User: The target is a DUF309 domain-containing protein from Chloroflexineae.

Target sequence: MGSSDHQCSEAADALVCGIHLFNQGEFWHAHEQWEICWRAAQGMDADFYQALIQSAAALVKWRQGNLRGLRLNWAKAQRRLSRLPSFYRGIDLARLQTAMTALVNDPELASAPVLDLPPAQ

Starting minibinder: MLTIKEFIEGMSRALFEGNKSAAEKLLEAYREGKVKISREELKEVIREKKRRLNSHNIDEEDQEAVLSIYEREIR

The two are predicted to dock like this:
């Protein structure tokens, strides 16, 4: 079981819970949720969750000021994202790729990327 | 005293983040008996964390250093 301090307050599925945590800057906790998804996934789903996990790993490195780690982990995620549709499981992956590319190019001035949730309303 | 859950989560986070200091502190707590986990259980936790790290292709110098710290403990 993950840390109770950073679990979602709602009984959302692990994809959505991970997105909330990611948007809060809780990258380790986000990856924990996406790992639950990944363990049950195959094919494109597995690639999708691994790309999200690798993006979270890159952002941990960015947060630490480790720009080499940011670039290396993002390159791995980017390769997986390039093989996926630009929109997958309600997530705009093209927007994620654009935001992360901007962050890698200008890590001191960029903001953390934000993932849009699928419309809940 | 750490619960087993808190200890395992701490080890997972230290590995994911490449935080050698946190990893060392967790293993010191283990050696001091501050978590009720057997050596067999610790070996399995470390093996599982290594497998997951490799599966996600997250392979950086500081993460490798943390993994080495863990593997040295169970050698």
């Amino acid at each position: 079981m993950g840390s109770s301090d950073h679990q979602c307050s709602e009984a959302a599925d692990a994809l959505v819970c991970g997105i909330h945590l990611f948007n809060q800057g809780e990258f380790w906790h986000a990856h924990e949720q996406w790992e639950i998804c990944w363990r049950a996934a195959q094919g494109m789903d597995a690639d999708f969750y691994q790309a999200l996990i690798q993006s979270a790993a890159a952002l941990v490195k960015w947060r630490q000021g480790n720009l080499r780690g940011l670039r290396l982990n993002w390159a791995k995620a980017q390769r997986r994202l390039s093989r996926l549709p630009s929109f997958y499981r309600g997530i705009d992956l093209a927007r994620l790729q654009t935001a992360m590319t901007a962050l890698v190019n200008d890590p001191e001035l960029a903001s953390a990327p934000v993932l849009d949730l699928p419309p809940a309303q | 005293m750490l619960t087993i859950k808190e200890f395992i989560e701490g080890m997972s986070r230290a590995l994911f983040e490449g935080n050698k200091s946190a990893a060392e502190k967790l293993l010191e707590a283990y050696r001091e008996g501050k978590v009720k986990i057997s050596r067999e259980e610790l070996k399995e936790v470390i093996r599982e964390k290594k497998r997951r790290l490799n599966s996600h292709n997250i392979d950086e110098e500081d993460q490798e250093a943390v993994l080495s710290i863990y593997e040295r403990e169970i050698r």

All structures and effects here are computed, not measured by experiment.

Binder E17 touches target V60 and Q64, I58 rests on target A57, and D62 pairs with target K61. Does E17K+I58V+D62N retain less predicted affinity than the start?

Expert: Yes, far less, and no reliable binding pose emerges. Losing negative charge near target K61 may contribute, but the substitutions cannot be judged separately.

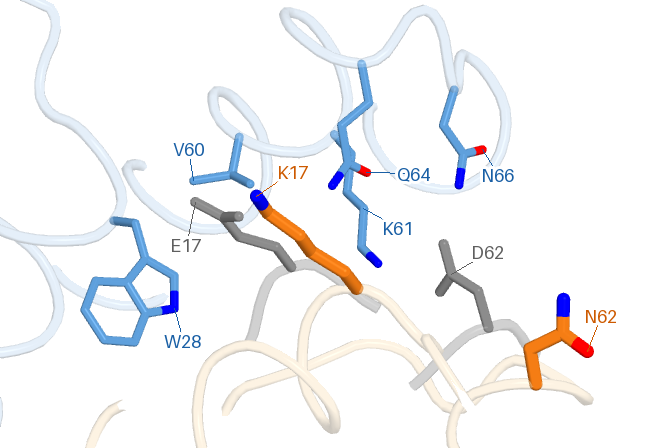
E17K and D62N near target V60, K61 and Q64, with old side chains gray, new ones orange and target residues blue. In every panel, a dashed line is a polar contact in that particular model; a bond that most other predictions lack is treated as absent in the text.

User: Binder E60 touches target K61 and L72, salt-bridges R68 and hydrogen-bonds N73. Is predicted binding up, down or flat after E60D?

Expert: Down. D60 pairs with target K61, and binder D59 with target K76, but the shorter acid apparently cannot reach the other former partners.

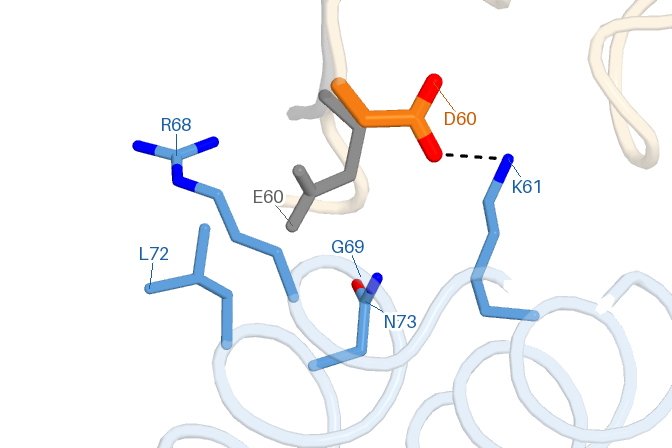
E60D near target K61, R68 and N73.

User: Binder S12 grazes target W28 and E32, while E60 and D62 pair with target R68 and K61. With S12D+E60G+D62G, do we lose predicted affinity?

Expert: Yes, it falls. D12 hydrogen-bonds target W28, and the binder loop adds bonds to target N73 and K76, but the glycines contribute almost no contact. Lost salt bridges and extra flexibility may outweigh the gains.

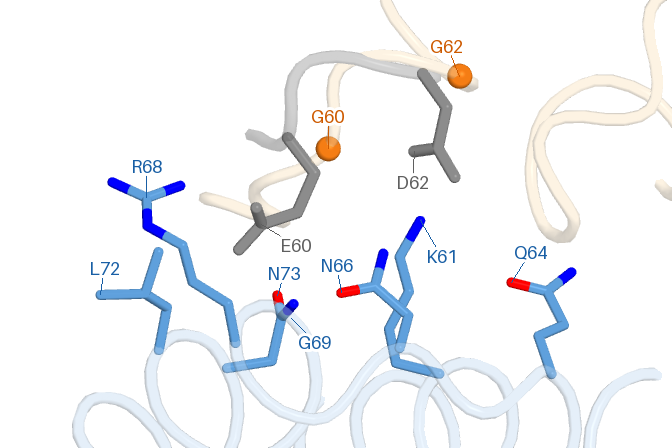
E60G and D62G near target K61, N66 and R68.

User: I58T+E60Y+D62Y replaces the side chains meeting target A57, R68 and K61. Predict which way affinity shifts.

Expert: Downward; it likely drops sharply, and the complex cannot be modelled confidently. Tyrosines may fit this basic patch poorly, and threonine offers less hydrophobic surface than isoleucine.

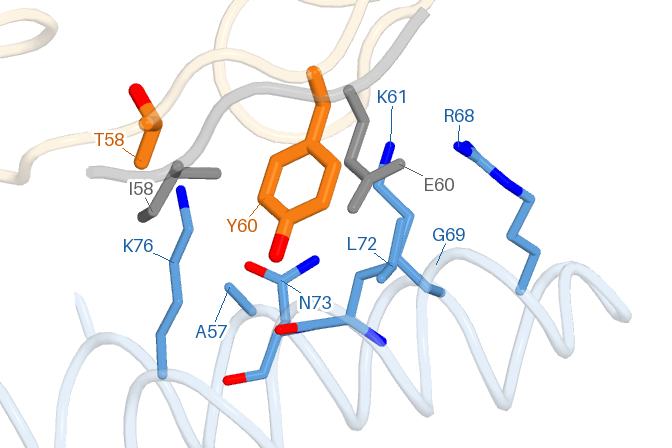
E60Y and I58T near target A57, K61 and R68.

User: Binder K5 has no lasting contact, R13 lies against target W28, and R52 pairs with target E35. In your opinion, does K5E+R13P+R52S push affinity up or down?

Expert: Far down, the prediction says, with no dependable pose. Proline may disrupt the binder's first helix, though its effect is not isolated.

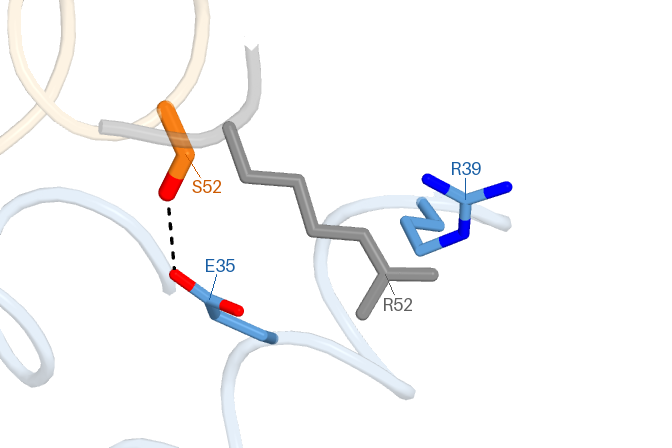
R52S near target E35 and R39.

User: Binder H56 nestles against target E35, W38 and I53, hydrogen-bonding E35 and, through backbone, Q54. Does H56S retain less predicted affinity than the current lead, still the starting design?

Expert: Yes, it retains less. S56 makes only a backbone hydrogen bond to target Q50. Other binder residues pick up contacts, but serine probably leaves this pocket underfilled.

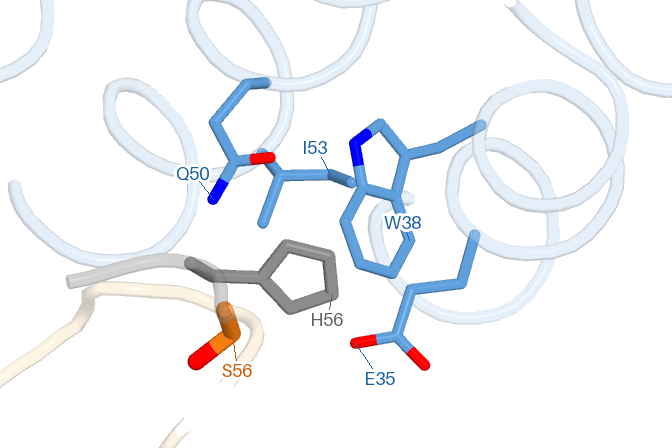
H56S near target E35, W38 and I53.

User: K5A+S55N+E60T changes the noncontacting K5, S55 against target W38 and Q50, and E60 at target R68. Is modelled binding up, down or flat?

Expert: Roughly flat, so the lead stays. N55 keeps serine's contacts, A5 makes none, and T60 touches only target K61. A new salt bridge from binder D59 to target K76 may compensate, although it does not rescue E60D.

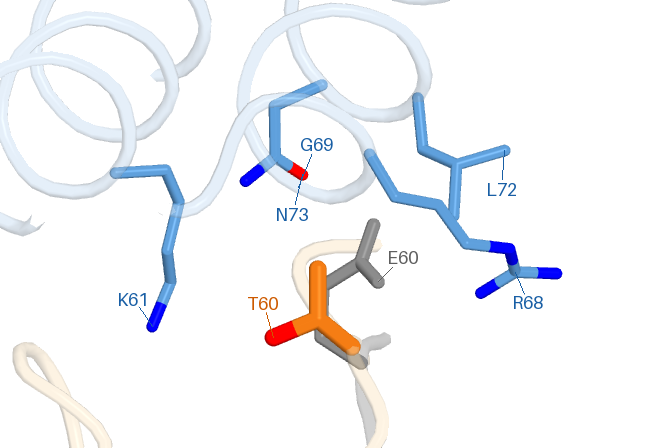
E60T near target K61, R68 and N73.

User: Binder S55 and H56 lie against target W38, and N57 meets target K76. If we make S55A+H56L+N57E, do we lose predicted affinity?

Expert: No, we gain it, and this mutant becomes the current lead. A55 preserves serine's contacts, L56 fits against target E35, W38 and I53, and E57 forms a salt bridge with target R80. Hydrophobic filling and charge pairing may both help, but neither is tested alone.

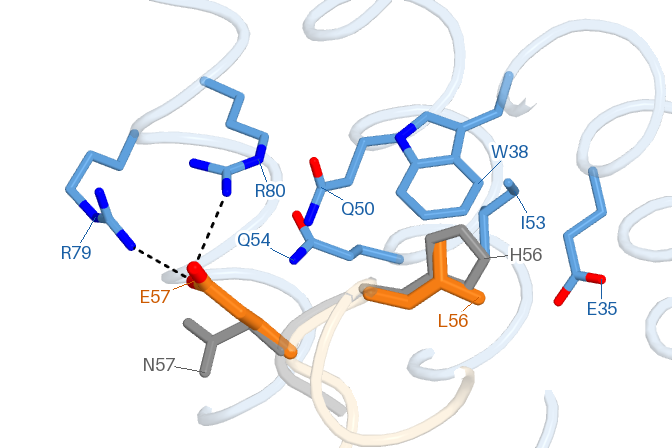
H56L and N57E near target W38, I53 and R80.

User: Binder L56 also makes backbone hydrogen bonds with target Q50 and Q54. Predict the direction in which L56Y shifts affinity.

Expert: Downward; a large drop is expected. Tyrosine reaches target H31 and hydrogen-bonds target E35, but the bond to target Q50 disappears, as does binder E57's to target Q54. Despite the added contacts, the ring may be too bulky here.

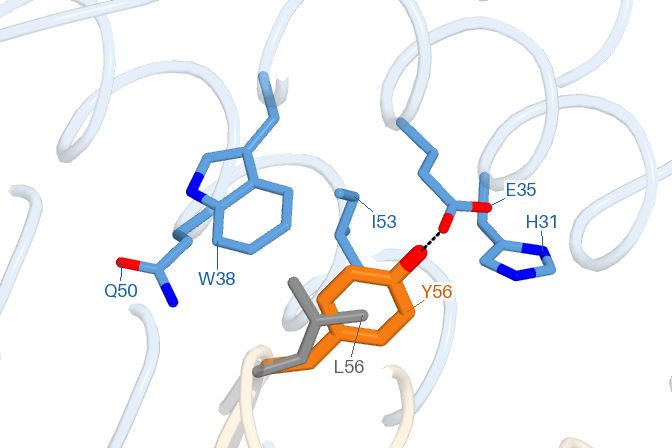
L56Y near target H31, E35 and W38.

User: Binder R52 pairs with target E35 but also lies against the like-charged target R39. What is your view: does R52N push affinity up or down?

Expert: Neither, it seems from the prediction, and R52 stays. N52 only brushes target E35 and W38, so losing attraction and repulsion together may roughly balance.

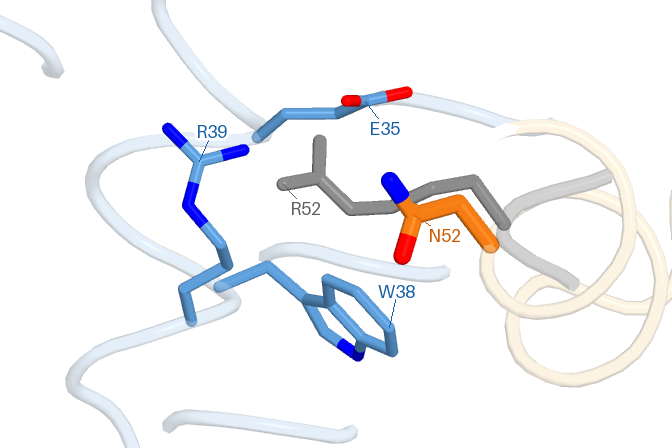
R52N near target E35, W38 and R39.

User: Binder E17 touches target V60 and Q64, G18 grazes target K61, and D62 bonds to target K61 and N66. Does E17F+G18Y+D62S retain less predicted affinity than the current lead?

Expert: Yes, much less, with no trustworthy placement of the binder. The aromatic rings may crowd the turn after its first helix, while serine cannot supply the salt bridge.

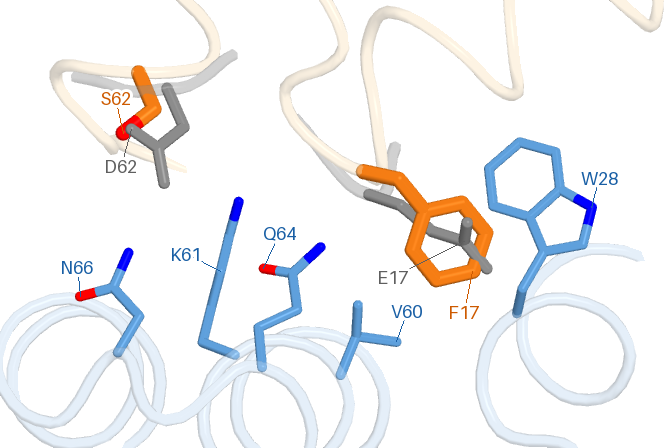
E17F and D62S near target V60, K61 and N66.

User: Back at binder R52, beside target E35 and R39, is computed binding up, down or flat after R52Q?

Expert: Down. Glutamine scarcely reaches either residue. Asparagine gives up the same salt bridge without a clear penalty, so the contacts do not explain the difference.

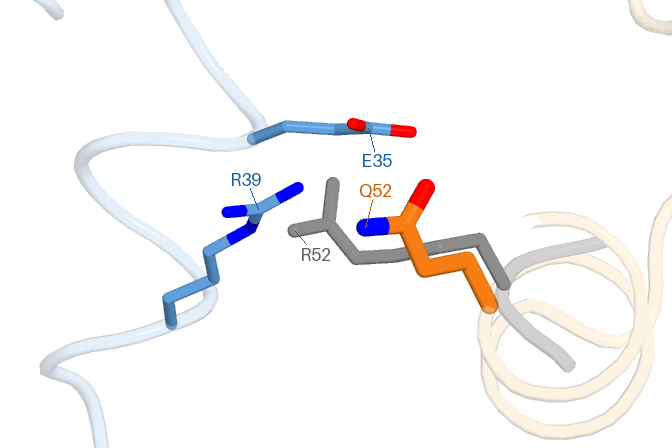
R52Q near target E35 and R39.

User: Binder Q63, on the fourth helix, only skims target K61. Does Q63N cost us predicted affinity?

Expert: No, we gain it, and Q63N joins the current lead. N63 hydrogen-bonds target K61, and binder D59 pairs with target K76. The shorter amide probably sits better for accepting a bond from lysine.

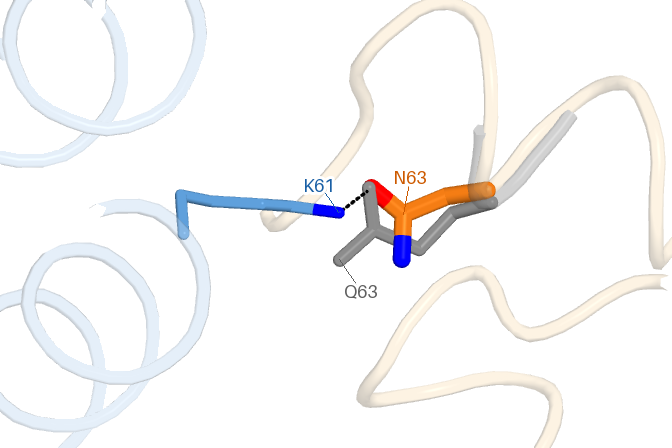
Q63N near target K61.

User: Binder I58 rests on target A57 from the loop. Predict how I58Y shifts affinity.

Expert: Downward; affinity likely drops. Y58 touches target I53 as well as A57, but a large ring with a polar tip may suit this nonpolar spot less well.

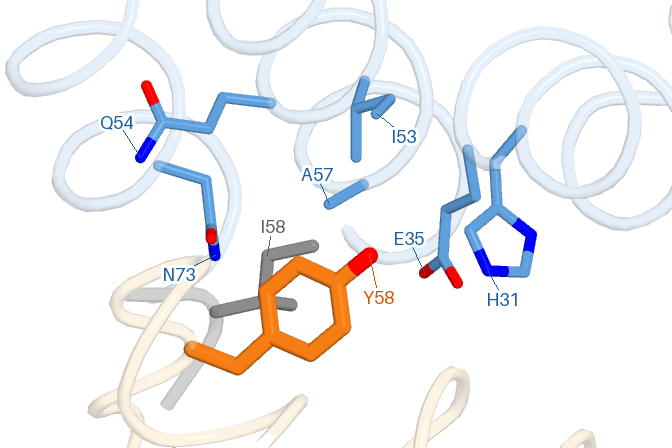
I58Y near target I53 and A57.

User: Binder R13 leans on target W28, while M11 and E64 lack stable target contacts. Would you expect M11I+R13Q+E64K to push affinity up or down?

Expert: Up, by prediction, and all three enter the current lead. Q13 stays on target W28, which gains packing from binder E9 and a hydrogen bond from binder S12. I11 and K64 remain off the interface. The first helix may settle better, though no single substitution can be credited.

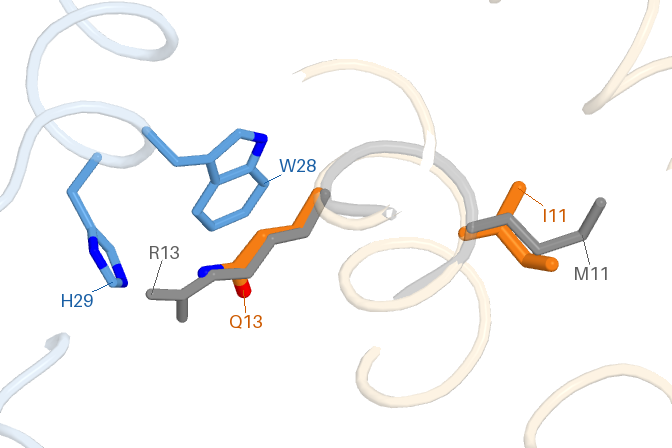
R13Q and M11I near target W28 and H29.

User: Binder A55 touches target W38 and Q50, E57 pairs with target R80, and N63 bonds to target K61. Does A55K+E57T+N63Y retain less predicted affinity than the current lead?

Expert: Yes, far less. K55 keeps alanine's contacts and T57 hydrogen-bonds target Q54, but Y63 disengages, and the salt bridges from binder positions 57 and 59 vanish. A poorer charge match with this basic surface is a plausible cause.

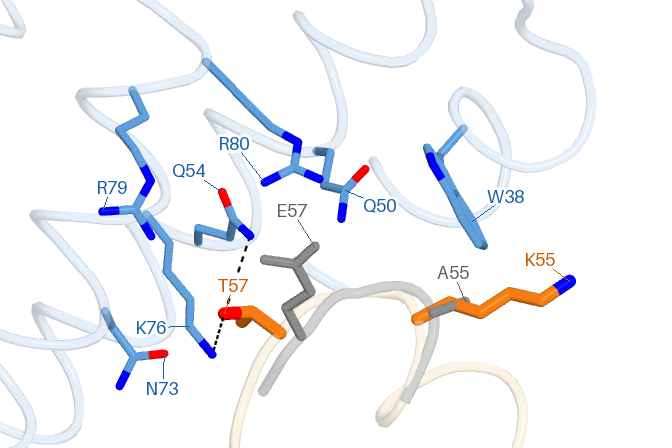
E57T and A55K near target W38, K76 and R80.

User: Binder E17 lies on target V60, with backbone hydrogen bonds to target K61 and Q64. Is predicted binding up, down or flat after E17N?

Expert: About flat, so E17 stays. N17 keeps the contacts with target V60 and Q64, suggesting that negative charge is dispensable here.

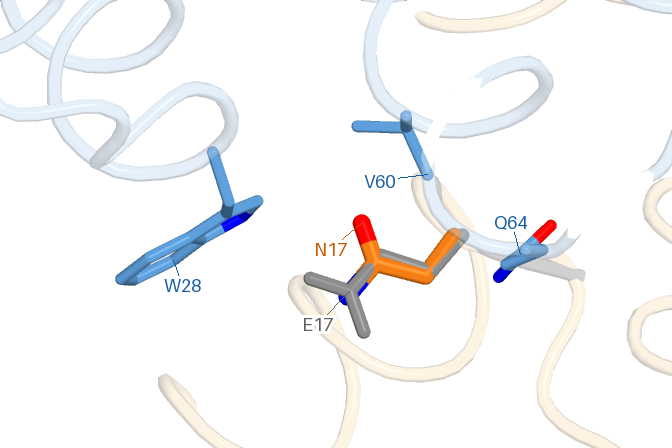
E17N near target W28, V60 and Q64.

User: Which design is best overall, and what does this target want from a binder?

Expert: The best carries M11I+R13Q+S55A+H56L+N57E+Q63N+E64K. It has a confidently modelled interface and is predicted to bind far better than the start.

Final sequence: MLTIKEFIEGISQALFEGNKSAAEKLLEAYREGKVKISREELKEVIREKKRRLNALEIDEEDNKAVLSIYEREIR

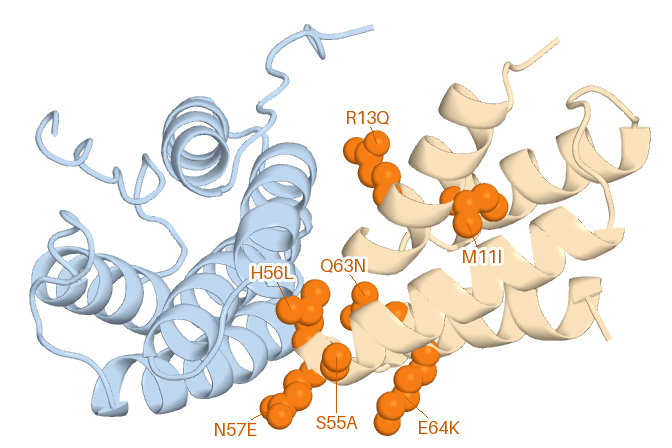
The final complex, with the target pale blue, the binder pale orange and side chains changed from the start as orange spheres.

The predictions favor hydrophobic packing beside an acidic loop. Binder E9, S12 and Q13 gather around target W28, while F16, never varied, lies across target W28, H31, A56, A57 and V60. Medium-sized aliphatic side chains suit binder positions 56 and 58, against target W38, I53 and A57. Acids at binder 57, 59, 60 and 62 complement target R80, K76, R68 and K61, and a short amide at binder 63 also engages that last lysine.

Binder positions 17 and 52 tolerate asparagine, though glutamine at 52 fares worse. The predictions argue against tyrosine at binder 56 or 58, serine at 56 and aspartate at 60. Less directly, from combined substitutions, they discourage proline in the first helix and removing several acids that face the target's basic patch.